User: Which surface of the phosphocarrier protein HPr does this antibody Fv cover?

The HPr target: MYEKQVQVINETGLHARPASLFIAEAMKFKSNITLIKEGKTANGKSMLNVLSLGMNKGTIITIKAEGDDEQLAVEKLADFITNLKD

The starting heavy chain (HC) and light chain (LC) variable domains: VH: QVQLVQSGAEVKKPGSSVKVSCKASGGTFRDSIFSWVRQAPGQGLEWMGGIILILDTINYAQKFQGRVTITADESTSTAYMELSSLRSEDTAVYYCARIESFSGSGVLAHVWGQGTMVTVSS VL: QSVLTQPPSVSGAPGQRVTISCTGGNSNIGAGRAVHWYQQLPGAAPKLLIYGNSKRASGVPDRFSGSQSGTSASLAITGLQADDEADYYCQSLDNSSDRLFFGGGTQLTVL

Here is the predicted structure of the unmutated complex.
């Protein structure tokens, strides 16, 4: 298991389109992906789960992964979040 | 501004199938997330399933699993819902809805088509 | 069977305040999933009214408001008008089933 905290920095956050791009990236990894916001969890490969978590600008989330590629998954998804543009 | 225009009303016999279309205009079709929701006369809204186009992901409500098929055609910007093995209980208005992303606290809200009445009678 | 419970009907006189409740559980509203509200006028498709618990859709007057606490949400309508007579539905995602659910709907009558 591996995890990392990141902050959402883009003005509009992870609304439908950037969230779908996040899901597409997450689906490349074999690990189970969990997003955690203020103790609340979401399946990182579920579009509906992720969108309802409410990740707007300034939100701090934990990206957690469990599986063979867990470290790569967390690092790539964290980079996705920190490089997200509007 | 996104607009959704659905196909016209249909009258069907029990045991047959119906395919309802939902043509979207405005926005980028491939970025769309569609839901199909039905409403029997005098009843509430009942979610049937949905499709996330960019992910090619389709989810069905368990009640409709095996009878409902949701598809889309990017070349015509049209989503489809087909319901098979129709029964009189399937008489309802069938809505397509597109999920619109709103900034703020993680909103997924529906913008609705006008609805398609499907009547199943013998 | 809905995981979100609404009263089947509420009523009020013109000018009054009414509230419509939406009660969920720990796997949806109680897990921090946003609640959305739709208004369905007679013979019409549902129309988005409130999103993200408390934000009004474009063109919705501020006499409509939404709130959330614990496992429940509430839609409030002040200055009740005859044109508010409609069905109202709440909606939220349920984490345990990974599905969107509508409440059973509430018929508002303006007397």
């Amino acid at each position: 298991m591996y995890e990392k905290q990141v902050q959402v920095i883009n003005e509009t956050g992870l609304h439908a389109r950037p969230a779908s791009l996040f899901i597409a990236e997450a689906m490349k990894f074999k690990s189970n992906i969990t997003l955690i916001k203020e103790g609340k969890t979401a399946n990182g490969k579920s579009m509906l789960n992720v969108l309802s978590l409410g990740m707007n600008k300034g939100t701090i989330i934990t990206i957690k992964a469990e599986g063979d590629d867990e470290q790569l998954a967390v690092e790539k998804l964290a980079d996705f979040i920190t490089n997200l543009k509007d | 501004q996104v607009q959704l225009v659905q196909s016209g009303a249909e009258v069907k016999k029990p045991g047959s199938s119906v395919k309802v279309s939902c043509k979207a205009s405005g926005g980028t079709f491939r970025d769309s997330i569609f839901s199909w929701v039905r409403q029997a006369p005098g009843q509430g809204l009942e979610w049937m399933g949905g499709i996330i186009l960019i992910l090619d992901t389709i989810n069905y409500a368990q009640k409709f699993q095996g009878r409902v098929t949701i598809t889309a055609d990017e070349s015509t910007s049209t989503a489809y819902m087909e319901l098979s093995s129709l029964r009189s209980e399937d008489t309802a208005v069938y809505y397509c809805a597109r999920i619109e992303s709103f900034s703020g606290s993680g909103v997924l809200a529906h913008v609705w088509g006008q609805g398609t009445m499907v009547t199943v009678s013998s | 069977q809905s995981v979100l419970t609404q009263p089947p009907s509420v009523s009020g006189a013109p000018g009054q305040r009414v509230t419509i409740s939406c009660t969920g559980g720990n796997s949806n509203i109680g897990a921090g999933r946003a609640v959305h509200w739709y208004q369905q006028l007679p013979g019409a498709a549902p129309k988005l009214l409130i999103y993200g618990n408390s934000k009004r859709a474009s063109g919705v007057p501020d006499r409509f408001s939404g709130s959330q606490s614990g496992t429940s949400a509430s839609l409030a309508i002040t200055g009740l008008q005859a044109d508010d007579e409609a069905d109202y539905y709440c909606q939220s995602l349920d984490n345990s089933s990974d599905r969107l659910f509508f409440g059973g709907g509430t018929q508002l009558t303006v007397l």

Advisor: It covers a largely helical patch, with hydrophobic I23, M47 and L48 among polar R17, S20, S46, N49 and S52. The HC meets R17, S20, I23 and M47, and the LC meets the rest. Numbering is sequential along each chain, and residues without an HC or LC label belong to HPr. All structures and effects on binding here are computational judgements, with nothing measured.

User: Is the variant with R to Y at LC position 33 a stronger or weaker binder than the starting design?

Advisor: Stronger, by prediction, so it becomes the parent, the design that mutations build on. In CDR-L1, the arginine hydrogen-bonds to N49 and rests against S52. The tyrosine instead lies against N49, while LC D98 gains a hydrogen bond to the M47 backbone. A rigid ring may seat this loop better than a flexible, charged chain.

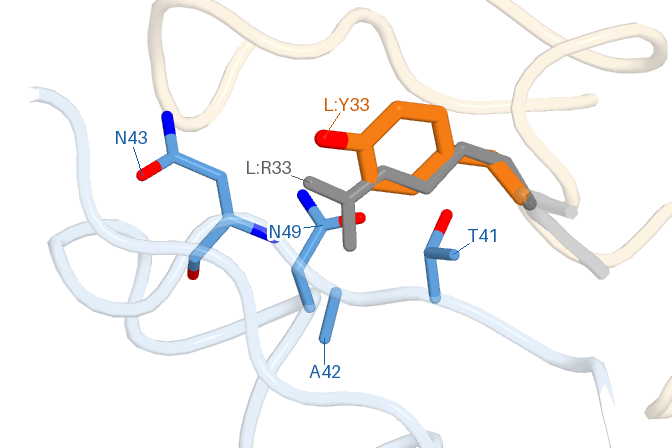
LC R33Y near target T41, A42, N43 and N49, with the old side chain gray, the new one orange and target residues blue. In every panel, a dashed line is a polar contact in that particular model; the description keeps to bonds found in a majority of the models.

User: Is L to A at LC position 93 better, worse or the same for binding?

Advisor: Worse in the prediction. This CDR-L3 leucine only grazes L48 and N49, but alanine makes no consistent contact at all. The larger side chain probably helps fill the space beside L48.

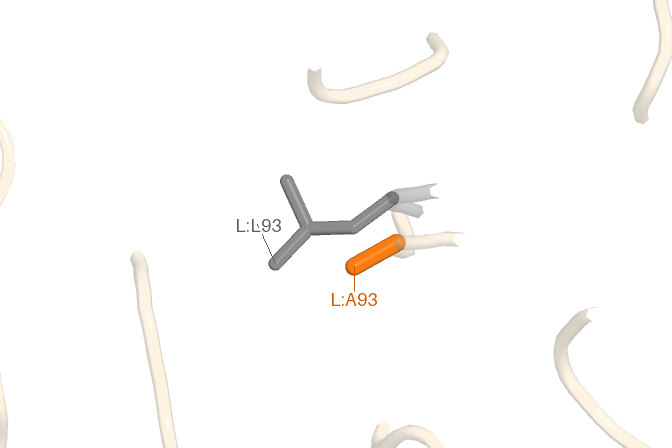
LC L93A, with no target residue near enough to draw.

User: Is the effect of N to T at LC position 95 positive, negative or null?

Advisor: The computed effect is negative. The CDR-L3 asparagine brushes N43, whereas threonine brushes T41, N43 and N49, and HC S101 picks up L51. Those contacts do not explain the loss, though a side chain branched near the backbone might suit the loop less well.

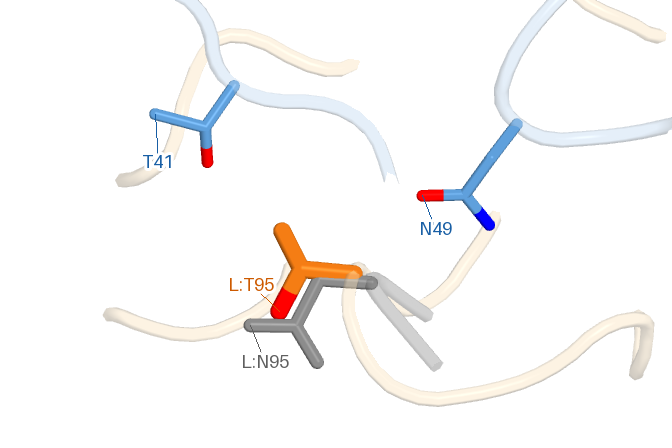
LC N95T beside target T41 and N49.

User: Is L to P at HC position 55 expected to enhance or reduce affinity?

Advisor: It is expected to reduce it sharply. The CDR-H2 leucine nestles against S20, I23 and M47, and with proline the complex cannot be placed reliably. Proline has less reach and restricts the backbone, so it plausibly costs both the hydrophobic contact and the loop's shape.

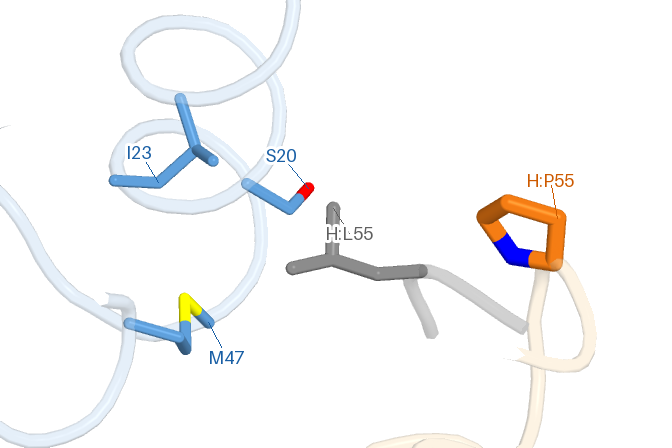
HC L55P laid onto the parent's pose, with target S20, I23 and M47.

User: How would you categorise I to Y at HC position 52: enhancing, reducing or neutral?

Advisor: Strongly affinity-reducing, as modelled. The isoleucine, also in CDR-H2, sits against M47, while the tyrosine variant has no dependable binding arrangement. A long ring with a polar tip is probably too much for this nonpolar space.

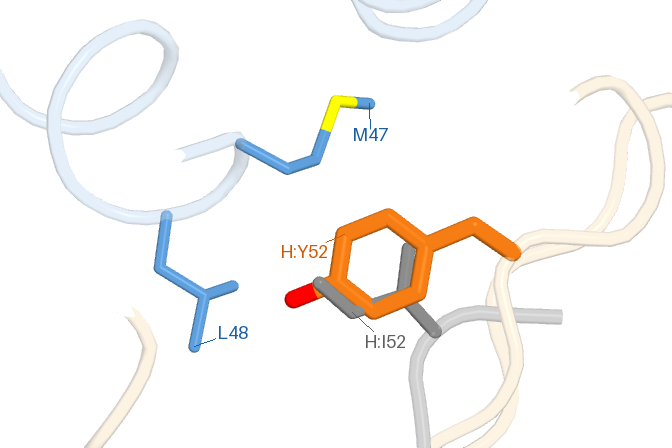
HC I52Y beside target M47 and L48.

User: Does L to Y at HC position 108 make the antibody a less effective binder?

Advisor: No, it is predicted to be about equally effective, and the parent stays. The CDR-H3 leucine touches S52, which tyrosine does not maintain. HC V107 gains contact with L48, L51 and S52, while LC L100 loses L48, so the changes may cancel.

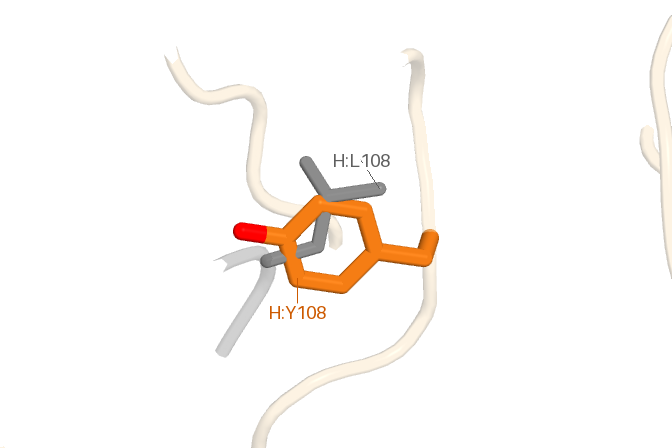
HC L108Y, with no target residue within drawing range.

User: Is the variant with I to L at HC position 33 stronger or weaker than the parent?

Advisor: It is predicted to bind more weakly. The CDR-H1 isoleucine fits against L48, whereas leucine only skims M47 and L48. The two are equal in size and similarly hydrophobic, which suggests that the position of the branch matters.

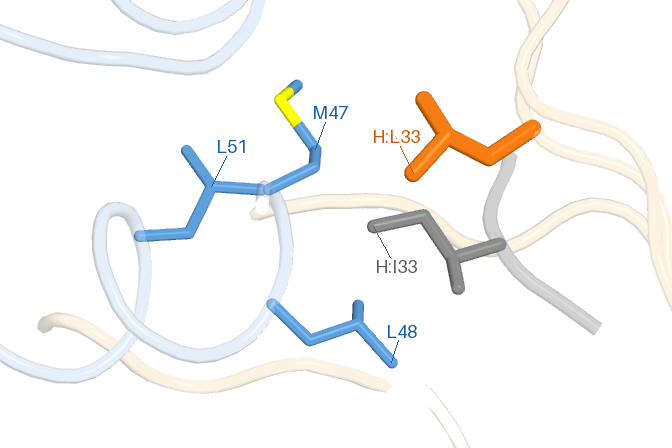
HC I33L near target M47, L48 and L51.

User: Is G to E at HC position 106 better, worse or the same?

Advisor: Better by prediction, and it joins LC Y33 in the parent. Neither glycine nor glutamate holds a contact with HPr here. However, HC V107 gains L51 and S52, and LC Y33 gains K40, while LC L100 lets go of L48. The benefit may be indirect, with the loss of a flexible glycine settling CDR-H3.

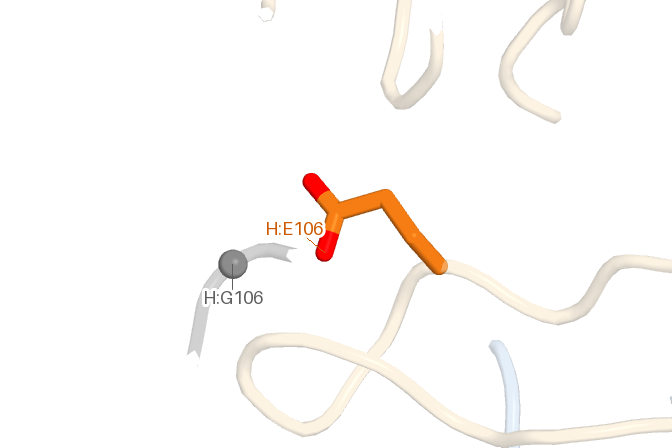
HC G106E, with no target residue close enough to show.

User: Is the effect of L to I at LC position 93 positive, negative or null?

Advisor: Negative, as computed. Both side chains contact L48, but with isoleucine the backbone hydrogen bonds from LC N95 to N43 and LC S96 to N49 disappear, as does the HC V107 contact with L51. Given the alanine result too, leucine seems to supply both the bulk and the shape that CDR-L3 needs.

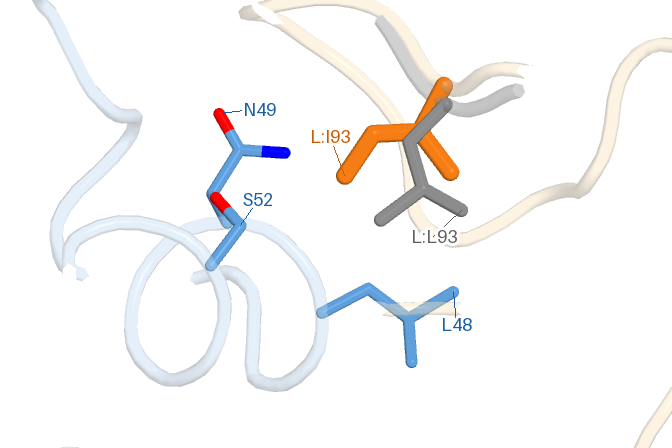
LC L93I beside target L48, N49 and S52.

User: Is V to P at HC position 107 expected to enhance or reduce affinity?

Advisor: On this parent, a large reduction is expected. Valine covers L48, L51 and S52, and proline keeps only L51 and S52. LC L100 takes up L48, but the backbone bonds from LC N95 to N43 and LC S96 to N49 are lost. In this setting, the stiffer CDR-H3 appears to disturb the LC's fit.

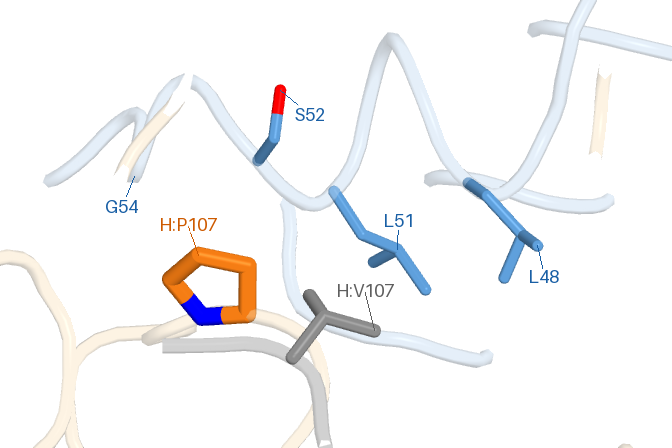
HC V107P with target L48, L51, S52 and G54.

User: How would you categorise V to H at HC position 107?

Advisor: Strongly affinity-reducing in the prediction. Histidine keeps none of valine's hold on L48, L51 and S52, and the antibody shifts. HC S105 now hydrogen-bonds to N56, and HC E106 pairs with K37 and meets G54. Lost are the HC D31 salt bridge to R17 and the LC Y33 contacts with K40 and T41. A larger, polar ring probably fits poorly against the leucines.

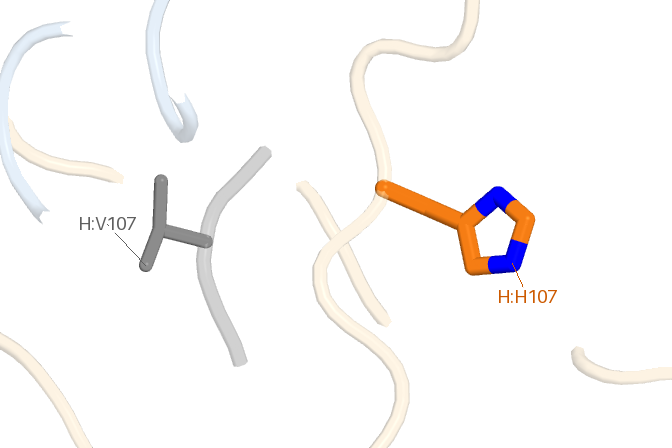
HC V107H, with no target residue near enough to draw.

User: Does D to L at LC position 98 make the binder less effective?

Advisor: Yes, far less effective by prediction. This CDR-L3 aspartate hydrogen-bonds to S46 and the backbone of M47 and L48, while fitting against S46 and L48. With leucine, no trustworthy pose emerges. Exposed backbone NH groups at the start of a helix favor a carboxylate, and leucine cannot accept their hydrogen bonds.

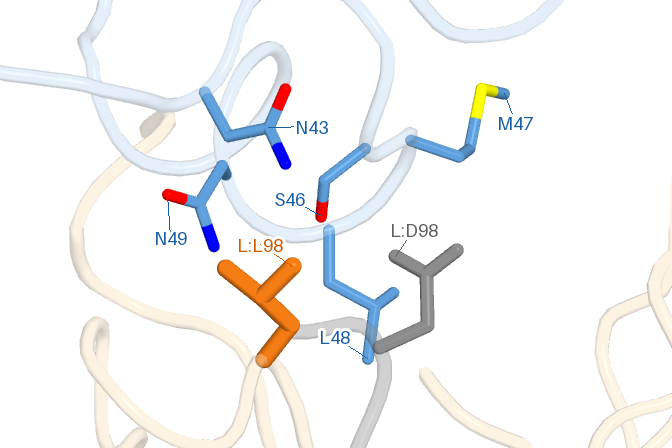
LC D98L laid onto the parent's pose, with target N43, S46, M47, L48 and N49.

User: Is the variant with S to Y at HC position 32 stronger or weaker?

Advisor: Stronger, as modelled, so the parent now carries HC Y32, HC E106 and LC Y33. Neither residue at this CDR-H1 position touches HPr consistently, so contacts do not explain the gain. The ring might support the antibody's own loops.

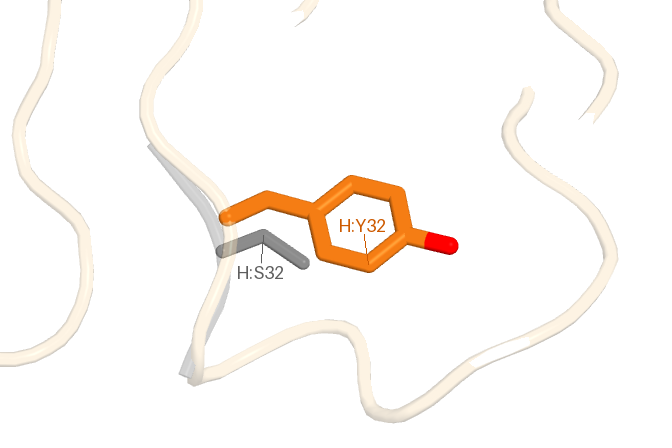
HC S32Y, with no target residue within drawing range.

User: Is S to K at LC position 96 better, worse or the same?

Advisor: About the same in the prediction, so serine stays. It makes backbone hydrogen bonds to N43 and N49, and lysine retains the one to N43. Binding through the main chain may leave the side chain fairly free to vary.

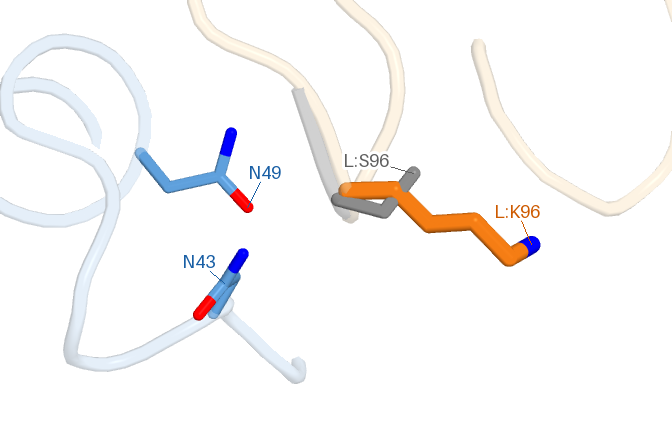
LC S96K near target N43 and N49.

User: Is the effect of S to W at LC position 96 positive, negative or null?

Advisor: The computed effect is essentially null, and the parent is unchanged. Tryptophan preserves serine's backbone bonds to N43 and N49 and adds no contact. Tolerance of both a large ring and a charge suggests that the side chain points away from HPr.

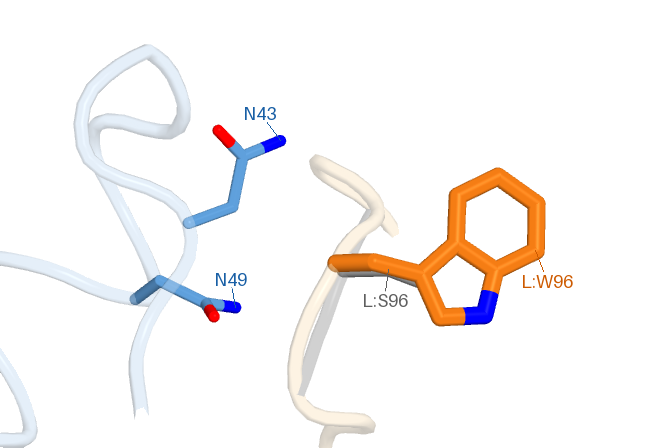
LC S96W near target N43 and N49.

User: Is R to Y at LC position 99 expected to enhance or reduce affinity?

Advisor: A large reduction is expected. Either residue only glances off L48, but with tyrosine the backbone bonds from LC S96 to N49 and LC S97 to S46 vanish. The arginine probably helps hold CDR-L3 in its binding shape.

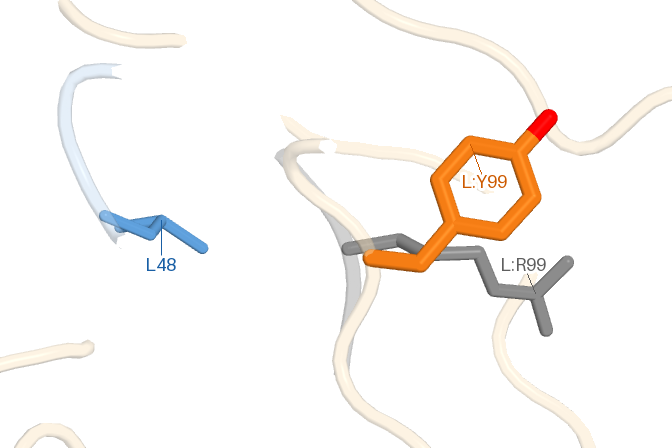
LC R99Y beside target L48.

User: How would you categorise V to P at HC position 107 on the current parent?

Advisor: Affinity-enhancing by prediction, and it is carried forward. This time proline keeps valine's contacts with L48, L51 and S52. HC E106 gains a salt bridge to K40 and contact with S52, and LC G32 gains a backbone hydrogen bond to K40. The only sequence difference from the earlier proline variant is HC Y32, which may let the stiffened loop settle favorably, though the contacts do not show how.

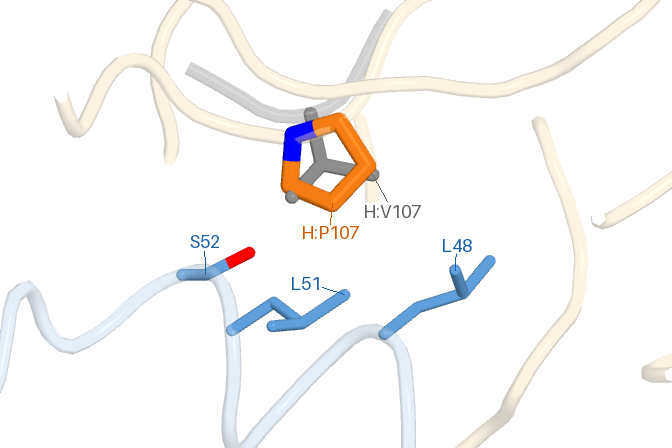
HC V107P on the parent carrying HC Y32, with target L48, L51 and S52.

User: Does D to Y at LC position 98 make the binder less effective?

Advisor: Yes, it is predicted to be much less effective. Aspartate's hydrogen bonds to S46, M47 and L48 give way to a complex with no reliable pose. Together with the leucine result, this suggests that the site needs a small, charged acceptor.

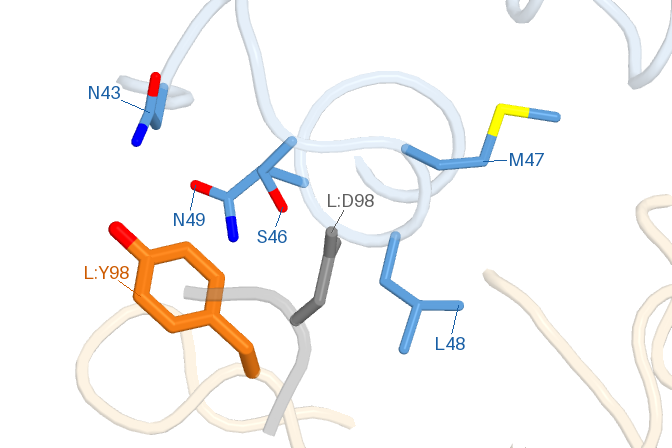
LC D98Y laid onto the parent's pose, with target N43, S46, M47, L48 and N49.

User: Which design is best overall?

Advisor: The one combining LC R33Y with HC S32Y, G106E and V107P. It is predicted to bind far better than the start, with a confidently modelled interface.

Its sequence: VH: QVQLVQSGAEVKKPGSSVKVSCKASGGTFRDYIFSWVRQAPGQGLEWMGGIILILDTINYAQKFQGRVTITADESTSTAYMELSSLRSEDTAVYYCARIESFSGSEPLAHVWGQGTMVTVSS VL: QSVLTQPPSVSGAPGQRVTISCTGGNSNIGAGYAVHWYQQLPGAAPKLLIYGNSKRASGVPDRFSGSQSGTSASLAITGLQADDEADYYCQSLDNSSDRLFFGGGTQLTVL

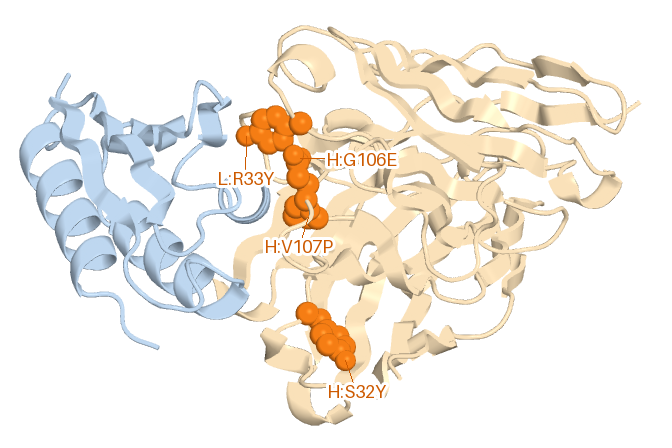
The final complex, with HPr pale blue, the antibody pale orange and the mutated side chains as orange spheres.

User: What does HPr want from a binder?

Advisor: The predictions favor closely fitting aliphatic side chains over its hydrophobic patch: HC I52 on M47, HC L55 on S20, I23 and M47, and HC I33 and LC L93 by L48. HC 107 covers L48, L51 and S52 with a compact nonpolar residue, with proline favored only once HC Y32 is present.

On the polar side, they favor aspartate at LC 98 for S46 and the adjoining backbone, and a CDR-L3 main chain bonded to N43, S46 and N49, apparently supported by LC R99. LC Y33 lies against K40, N49 and S52 and hydrogen-bonds to T41 and N49, while HC E106 pairs with K40.

They disfavor bulky rings at HC 52, HC 107 and LC 99, proline at HC 55, and leucine or tyrosine at LC 98. Even swapping leucine and isoleucine is predicted to cost affinity at HC 33 and LC 93, whereas LC 96 and HC 108 tolerate the substitutions tried without gaining from them.